The target is the HopJ type III effector protein, or possibly one domain of it, and the binder is a nanobody (VHH).

Target sequence: MAQELLAQLQAGTAKFSDVLAYIEARYQHTPTAFQNGAQQNAATENQGSAKVFSFAKLQGLDQAQTLSLFAEHYASVLATPEGTDHQNIRQFMQNGWDGVKFEGQALTEK

Starting nanobody: QVQLVESGGGLVQAEGSLRLSCLVSGDIGGMFLLGWYRQAPGKQREFVARILYTGSITYADSVRGRFTISKDNSKKTLYLQMGSLQPEDTAVYYCRLLAFRTYWGQGTQVTVSS

Computed backbone of the complex, before any changes:
């Protein structure tokens, strides 16, 4: 289940592609716009982030667990605290779930 | 509750050595960055060194080759071994933890006399 994936991420043995594959095996993705703090995401943008946030919400994951789903990208953000890339990660670090608002349902069970 | 407590600062003569420690308490998870910053009087706080949970280390150019950062996970302690100290290294040294939130210690004074 999701706990095994989280354990692999914390151990550094899972990649972001593994997270997306895990989600895509279990859910049908519909491109969906969403707000994340100051980052506005059109339905044509950042849909990997849309999958992660939607999956984490459905699983009831907290802020720290959700950030770990970004795998090597979260590690990159931690290593570059002055950076401006990966705004969906940085905004979620700052605001948590309170800053996330979807315009529809990005994931539905298969 | 996360807390960071620095120790090991003091007065040392130029060319001397000093080791700083930072004890990390509380639940910080497994994906984090620990680091050292310093602030000299009248200057902005500046980056010194950091270590990522993966073991990846980065140094500021001004301390590369003279300072060594390390951590002991079993003691939950971050270290900064400072060698070849110069008067310009005089500052308050701060431990920093970056996870989903940023945490700072209260700082430890390092004074390097000529």
């Amino acid at each position: 289940m999701a706990q095994e994936l989280l354990a692999q991420l914390q151990a550094g043995t899972a990649k972001f592609s593994d997270v997306l594959a895990y989600i895509e095996a279990r859910y049908q993705h519909t491109p969906t716009a969403f707000q994340n703090g100051a980052q506005q995401n059109a339905a044509t943008e950042n849909q990997g982030s849309a999958k992660v946030f939607s999956f984490a919400k459905l699983q009831g994951l907290d802020q720290a667990q959700t950030l770990s789903l970004f795998a090597e990208h979260y590690a990159s953000v931690l290593a570059t605290p002055e950076g401006t890339d990966h705004q969906n990660i940085r905004q979620f670090m700052q605001n948590g779930w309170d800053g996330v608002k979807f315009e529809g349902q990005a994931l539905t069970e298969k | 509750q996360v807390q960071l407590v620095e120790s090991g600062g003091g007065l040392v003569q130029a060319e001397g050595s000093l080791r700083l420690s930072c004890l990390v308490s509380g639940d910080i998870g497994g994906m984090f960055l620990l680091g050292w910053y310093r602030q000299a009087p009248g200057k902005q706080r500046e980056f010194v060194a950091r270590i990522l949970y993966t073991g990846s280390i980065t140094y500021a150019d001004s301390v590369r080759g003279r300072f060594t950062i390390s951590k002991d996970n079993s003691k939950k302690t971050l270290y900064l071994q400072m060698g070849s100290l110069q008067p310009e290294d005089t500052a308050v040294y701060y431990c920093r933890l970056l996870a989903f939130r940023t945490y700072w210690g209260q700082g430890t004074q390092v004074t390097v006399s000529s």

The target's site combines helix residues Leu9, Gln10, Gln63, Leu67, Ser68, Tyr74, Ala75, Leu78, Ala79 and Met93 with loop residues Ala71, Pro81 and Glu82. Numbering runs sequentially along each chain, with no antibody scheme.

All structures and binding outcomes here are computed, and none is measured. Each trial mutates the best nanobody so far, called the reference, and is compared with it.

Trial 1 makes F32Y in CDR1 and F100G in CDR3. The starting design has no reliable pose, so neither phenylalanine has known contacts. Is the pair positive, negative or null for affinity?

Prediction: Positive, most likely, and both mutations enter the reference. Tyr32 grazes the target's Leu78, and the Gly100 backbone hydrogen-bonds to the target's Tyr74. Removing a side chain may let CDR3 approach more closely, though the two effects are not separated here.

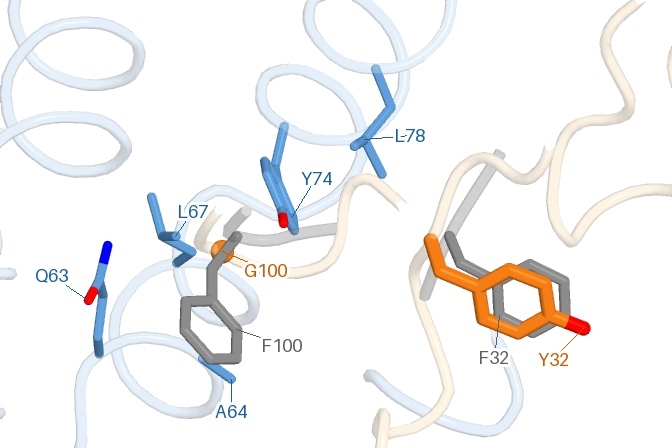
F32Y and F100G near target Gln63, Tyr74 and Leu78, with old side chains gray, new ones orange and target residues blue. Here and below, any dashes link polar atoms that lie close in one sampled model; the text follows the consensus of the predictions, so the two can differ.

Trial 2 combines M31F with G100F. In CDR1, Met31 rests against the target's Ser68, Tyr74 and Ala75, while Gly100 bonds to Tyr74. Keep or toss, binding-wise?

Prediction: Toss; binding worsens greatly. The model no longer settles on a pose. Either rigid ring could crowd the surface around Tyr74.

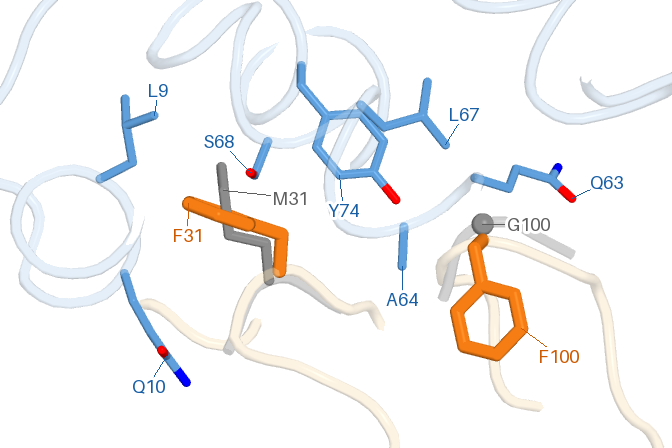
M31F and G100F overlaid on the reference pose, near target Leu67, Ser68 and Tyr74.

Trial 3 makes L52E in CDR2, where the leucine lies against the target's Leu78. Is binding better afterward, or not?

Prediction: Not. It's far worse, with no dependable pose. A carboxylate is costly to strip of water and probably suits this nonpolar patch poorly.

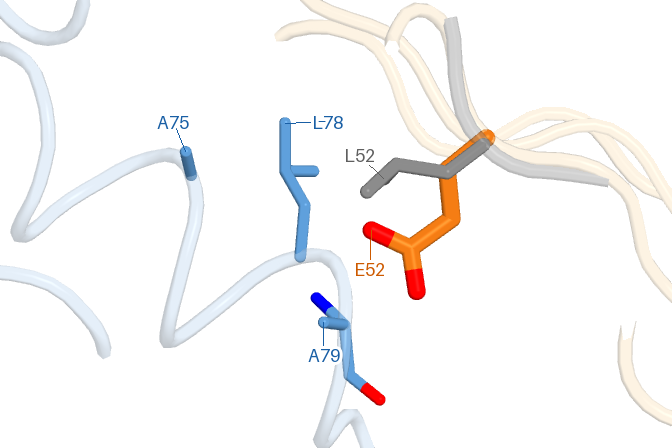
L52E overlaid on the reference pose, near target Ala75, Leu78 and Ala79.

Trial 4 pairs L52E with R101K. Leu52 contacts the target's Leu78, and Arg101 in CDR3 only brushes its Gln63 and Met93. Does the pair improve, impair or maintain binding?

Prediction: Likely impairs, severely. The placement again becomes uncertain. Glu52 does this on its own, so little can be learned about the lysine.

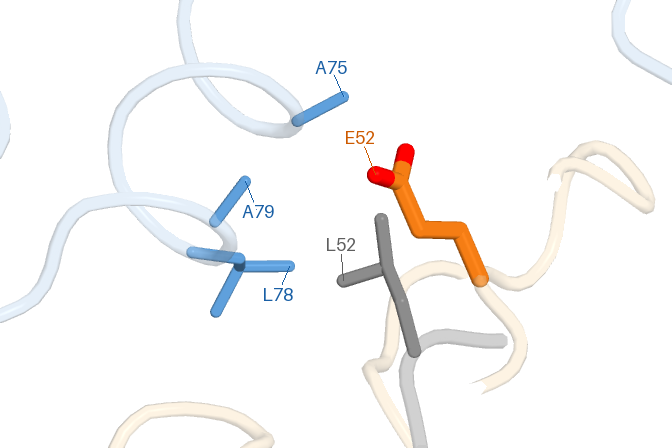
L52E beside target Ala75, Leu78 and Ala79.

Trial 5 makes L33H in CDR1, replacing a leucine in light contact with the target's Leu78 and Pro81. Does this variant lose affinity?

Prediction: Yes, a great deal is lost, along with any trustworthy pose. A flat, polar imidazole may fit badly beside these nonpolar residues, however light the original contact.

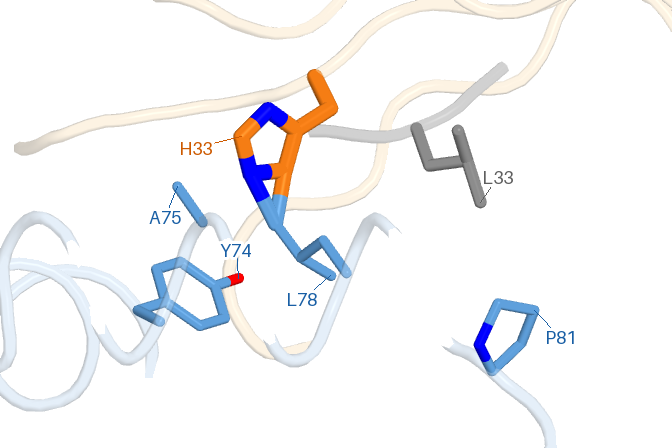
L33H near target Tyr74, Leu78 and Pro81.

Trial 6 makes L52N, changing the leucine that meets the target's Leu78. How does it rate for affinity: positive, negative or null?

Prediction: Strongly negative, most likely. No firm pose emerges. Asparagine is neutral and close to leucine in size, which suggests that polarity, even without charge, is unwelcome here.

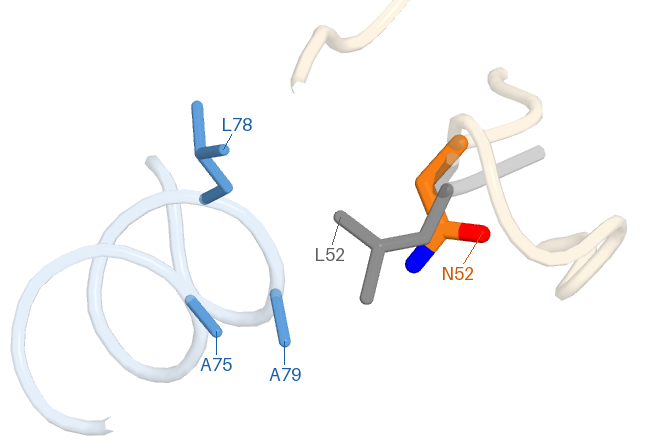
L52N beside target Ala75, Leu78 and Ala79.

Trial 7 makes G100L, at the glycine whose backbone bonds to the target's Tyr74. For binding, keep or toss?

Prediction: Toss; binding worsens, and the pose is in doubt. A side chain may obstruct the close approach, or the loop may need backbone angles that glycine adopts most easily.

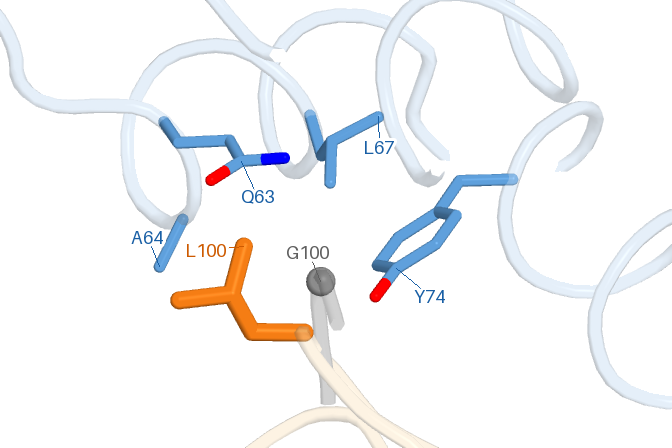
G100L near target Gln63, Leu67 and Tyr74.

Trial 8 combines R50V with R101F. In CDR2, Arg50 leans on the target's Pro81 and forms a salt bridge with its Glu82; Arg101 skims its Gln63 and Met93. Is binding better with these two?

Prediction: No, much worse, and the model cannot place the nanobody with confidence. Valine cannot form the salt bridge, a plausible cause, but Phe101 may share the blame.

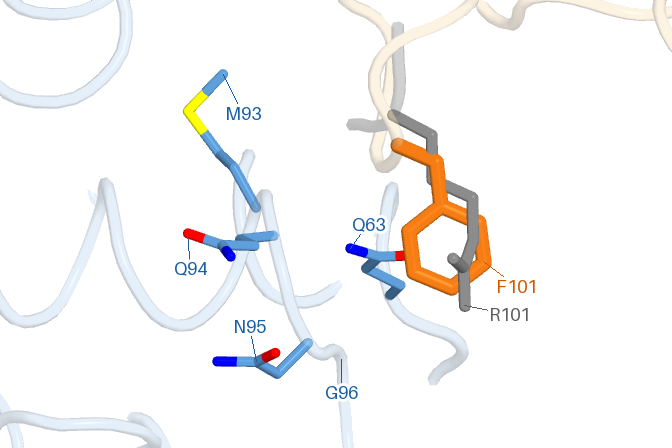
R101F near target Gln63, Met93 and Gln94.

Trial 9 makes G30Q and L33F, both in CDR1. Gly30 just reaches the target's Gln10, and Leu33 grazes its Leu78 and Pro81. Should binding improve, suffer or hold?

Prediction: It likely suffers badly. No convincing pose remains. Like histidine, phenylalanine may be the wrong shape for position 33, although the glutamine's part is unknown.

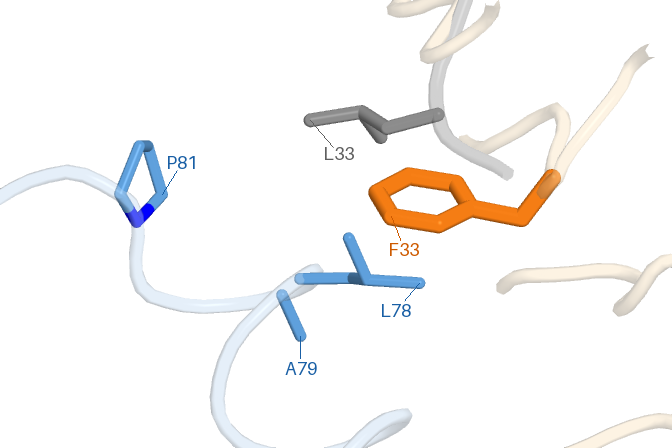
L33F near target Leu78, Ala79 and Pro81.

Trial 10 makes M31I, where methionine nestles against the target's Ser68, Tyr74 and Ala75. Does the variant lose affinity?

Prediction: Yes, affinity is lost, and the pose becomes unreliable. Isoleucine is also hydrophobic but branches near the backbone, so methionine's slender, flexible shape seems to matter.

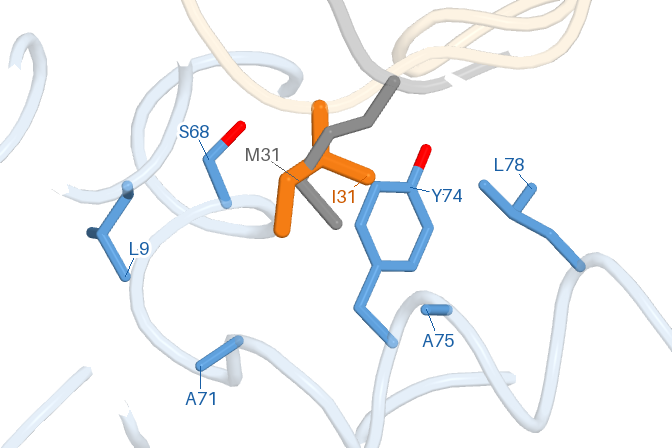
M31I near target Ser68, Tyr74 and Ala75.

Trial 11 makes G30W, at a glycine in faint contact with the target's Gln10. Is it positive, negative or null for affinity?

Prediction: Strongly positive, most likely, and Trp30 joins the reference. Its indole lies against the target's Leu9 and Gln10. The broad ring probably covers helix surface that glycine leaves exposed.

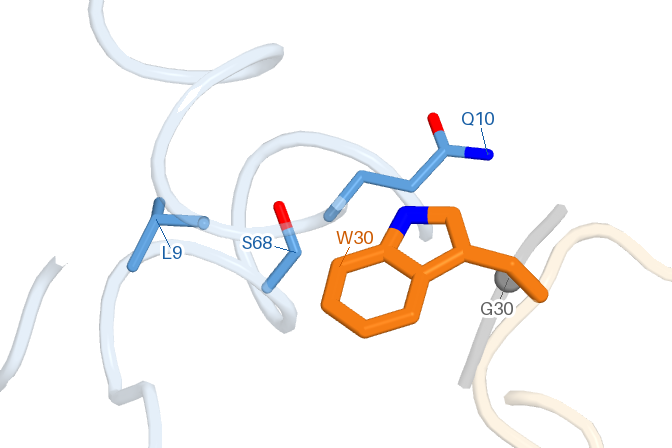
G30W beside target Leu9, Gln10 and Ser68.

Trial 12 combines L33V with L98I. In the current reference, Leu33 sits against the target's Pro81, and Leu98 in CDR3 against its Leu78 and Met93. Keep or toss, binding-wise?

Prediction: Keep; binding improves, and both mutations carry forward. Val33 now meets Leu78, and Ile98 meets Leu78 and Pro81, while the binder's Leu52 loses its packing on Leu78. The two β-branched side chains may fit this patch more snugly, but neither can be credited alone.

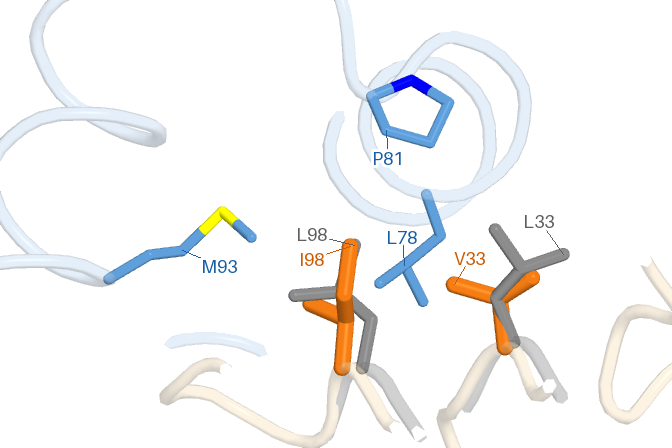
L33V and L98I near target Leu78, Pro81 and Met93.

Trial 13 makes W30G, removing a tryptophan that now touches the target's Leu9, Gln10 and Ser68. Is binding better, or not?

Prediction: Not. It's worse. Gly30 only brushes Gln10, and the binder's Met31 loses the target's Ala75. The indole may steady its neighbor as well as supplying contacts itself.

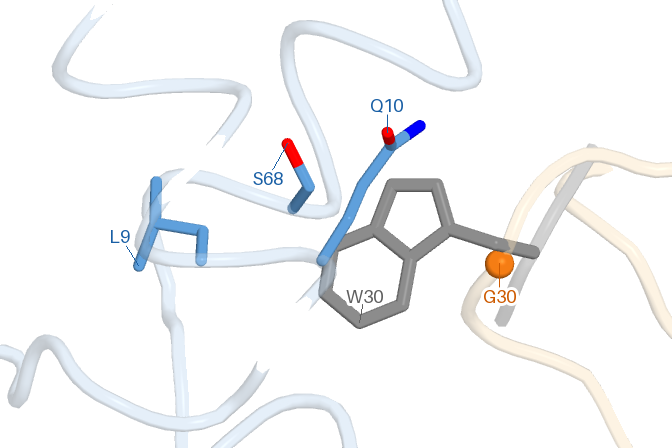
W30G beside target Leu9, Gln10 and Ser68.

Trial 14 makes G100D, again at the backbone partner of the target's Tyr74. Does it improve, impair or maintain binding?

Prediction: Likely impairs, by a wide margin. The Asp100 backbone bonds to the target's Gln63 instead, the binder's Ala99 takes over the bond to Tyr74, and Met31 slips off Ala75. The loop apparently shifts to accommodate a side chain, and the new bonds do not compensate.

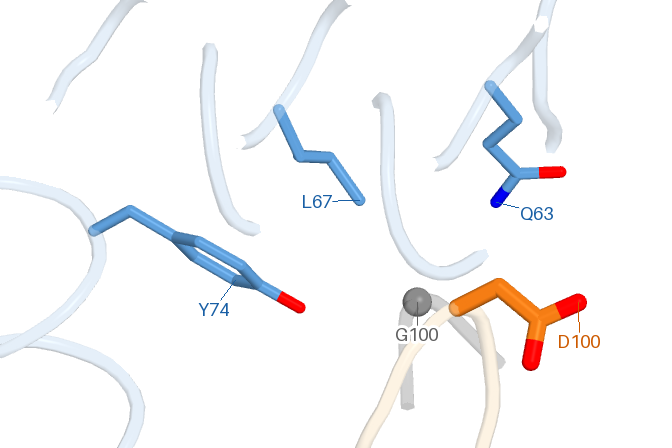
G100D near target Gln63, Leu67 and Tyr74.

Trial 15 pairs W30V with A99G. Trp30 covers the target's Leu9, Gln10 and Ser68, while Ala99 in CDR3 lightly touches its Tyr74. Does this variant lose affinity?

Prediction: Yes, heavily. Val30 retains only Gln10, and Gly99 still grazes Tyr74. The reduced coverage is a likely contributor, though a second glycine could also loosen CDR3.

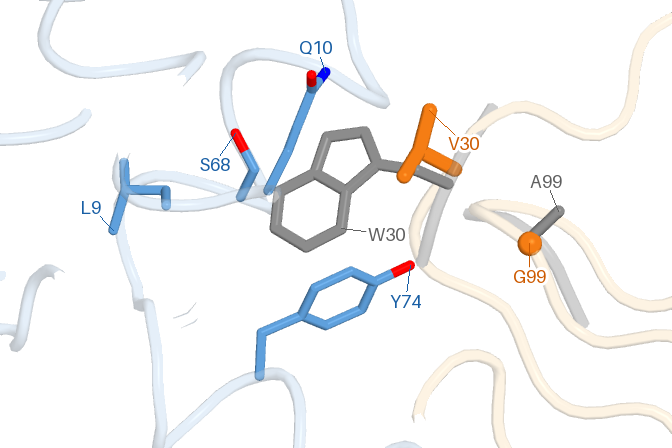
W30V and A99G near target Leu9, Gln10, Ser68 and Tyr74.

Trial 16 makes M31Y and R101T. Met31 contacts the target's Ser68, Tyr74 and Ala75, and Arg101 just reaches its Gln63 and Met93. Is the pair positive, negative or null for affinity?

Prediction: Very negative, most likely, with no credible pose. Crowding by a ring at position 31 would agree with trial 2, but both trials include a second mutation.

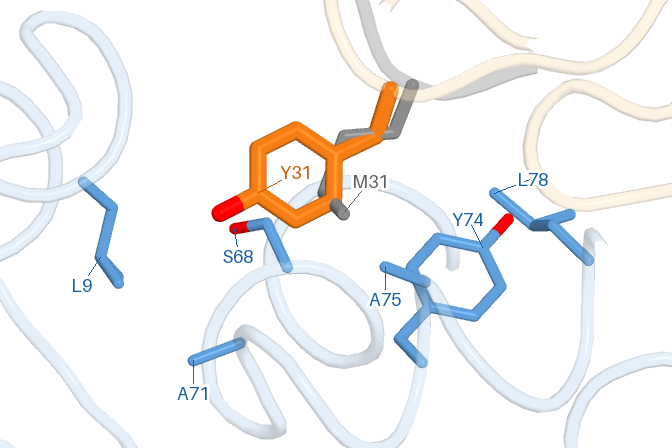
M31Y near target Ser68, Tyr74 and Ala75.

Trial 17 combines V33L with R96Q. Val33 rests on the target's Leu78, and Arg96 in CDR3 skims its Pro81 and Glu82. Keep or toss for binding?

Prediction: Toss; binding worsens. Leu33 turns to Pro81, and Gln96 makes no lasting contact with the target. The binder's Ile98 also loses Pro81, and Trp30 loses Ser68. Leucine may displace Ile98, or the missing positive charge near Glu82 may matter.

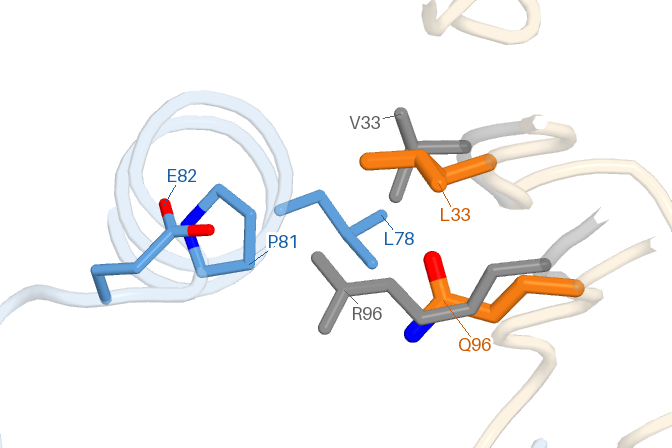
V33L and R96Q near target Leu78, Pro81 and Glu82.

Trial 18 makes L52F, at a leucine that now lies against the target's Ala79. Is binding better afterward?

Prediction: No, far worse. Phe52 still touches Ala79, but the binder's Arg50 and Ile98 come away from the target's Pro81, and its Tyr53 from the target's Leu78. The larger ring seems to prop the surfaces apart, so being nonpolar is not enough here.

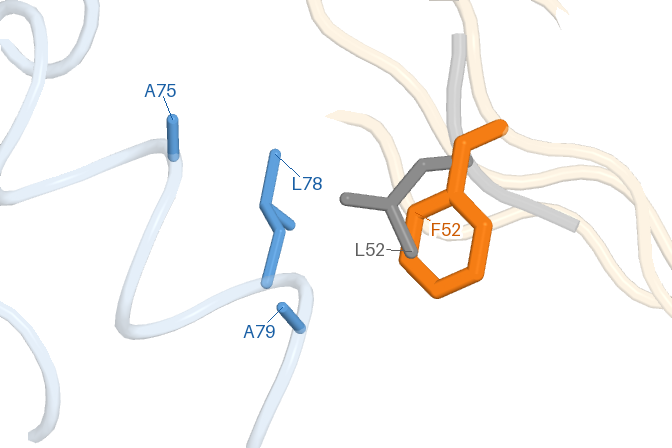
L52F beside target Ala75, Leu78 and Ala79.

Trial 19 makes W30L, replacing the indole that spans the target's Leu9, Gln10 and Ser68. Does it improve, impair or maintain binding?

Prediction: Likely impairs, sharply. Leu30 holds only Gln10, and the binder's Met31 loses the target's Ala75. Leucine appears unable to match the indole's reach, though the contacts do not explain why it costs more than glycine.

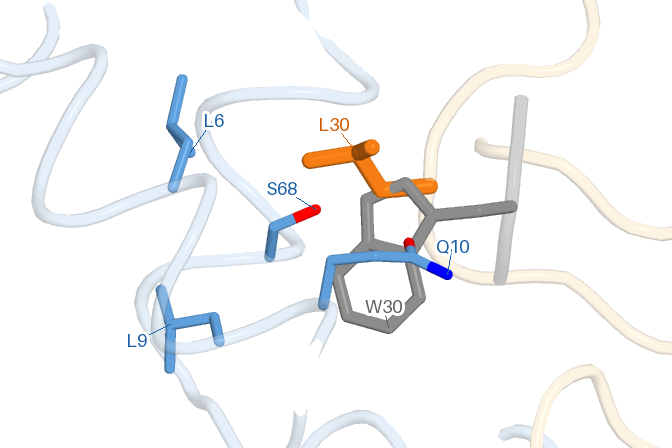
W30L beside target Leu9, Gln10 and Ser68.

The best design overall comes from trial 12 and carries G30W, F32Y, L33V, L98I and F100G. It has a confidently modelled interface and is predicted to bind far better than the start.

Final nanobody: QVQLVESGGGLVQAEGSLRLSCLVSGDIGWMYVLGWYRQAPGKQREFVARILYTGSITYADSVRGRFTISKDNSKKTLYLQMGSLQPEDTAVYYCRLIAGRTYWGQGTQVTVSS

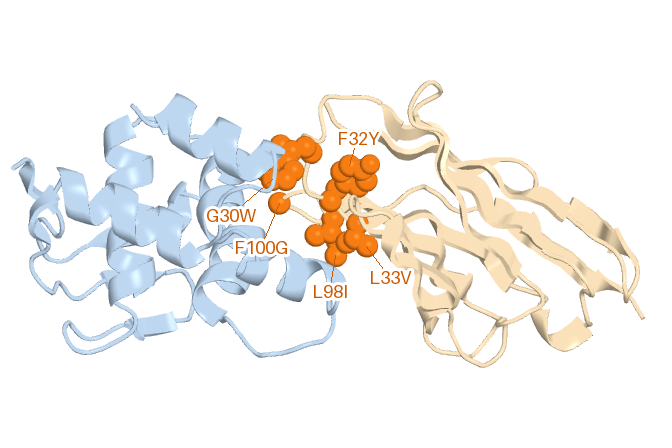
The final complex, with the target pale blue, the binder pale orange and side chains that differ from the start as orange spheres.

What does this target want from a binder? The predictions favor a mostly nonpolar face with closely matched shapes. In CDR1, that means a broad tryptophan at 30 over the target's Leu9, Gln10 and Ser68, and a flexible methionine at 31 against its Ser68, Tyr74 and Ala75. Compact branched side chains, Val33 and Ile98, together cover the target's Leu78 and Pro81. In CDR2, a medium-sized aliphatic Leu52 meets the target's Ala79, Arg50 rests on its Pro81, and Tyr53, never varied, lies on its Ala75 and Leu78. Glycine at 100 offers a backbone hydrogen bond to the target's Tyr74.

The predictions disfavor smaller residues at 30, isoleucine at 31, histidine at 33, polar or bulkier residues at 52, and every side chain tried at 100. Aromatic rings at 31, phenylalanine at 33, glycine at 99 and replacements for Arg50, Arg96 or Arg101 also look risky, though each is tested only alongside another mutation.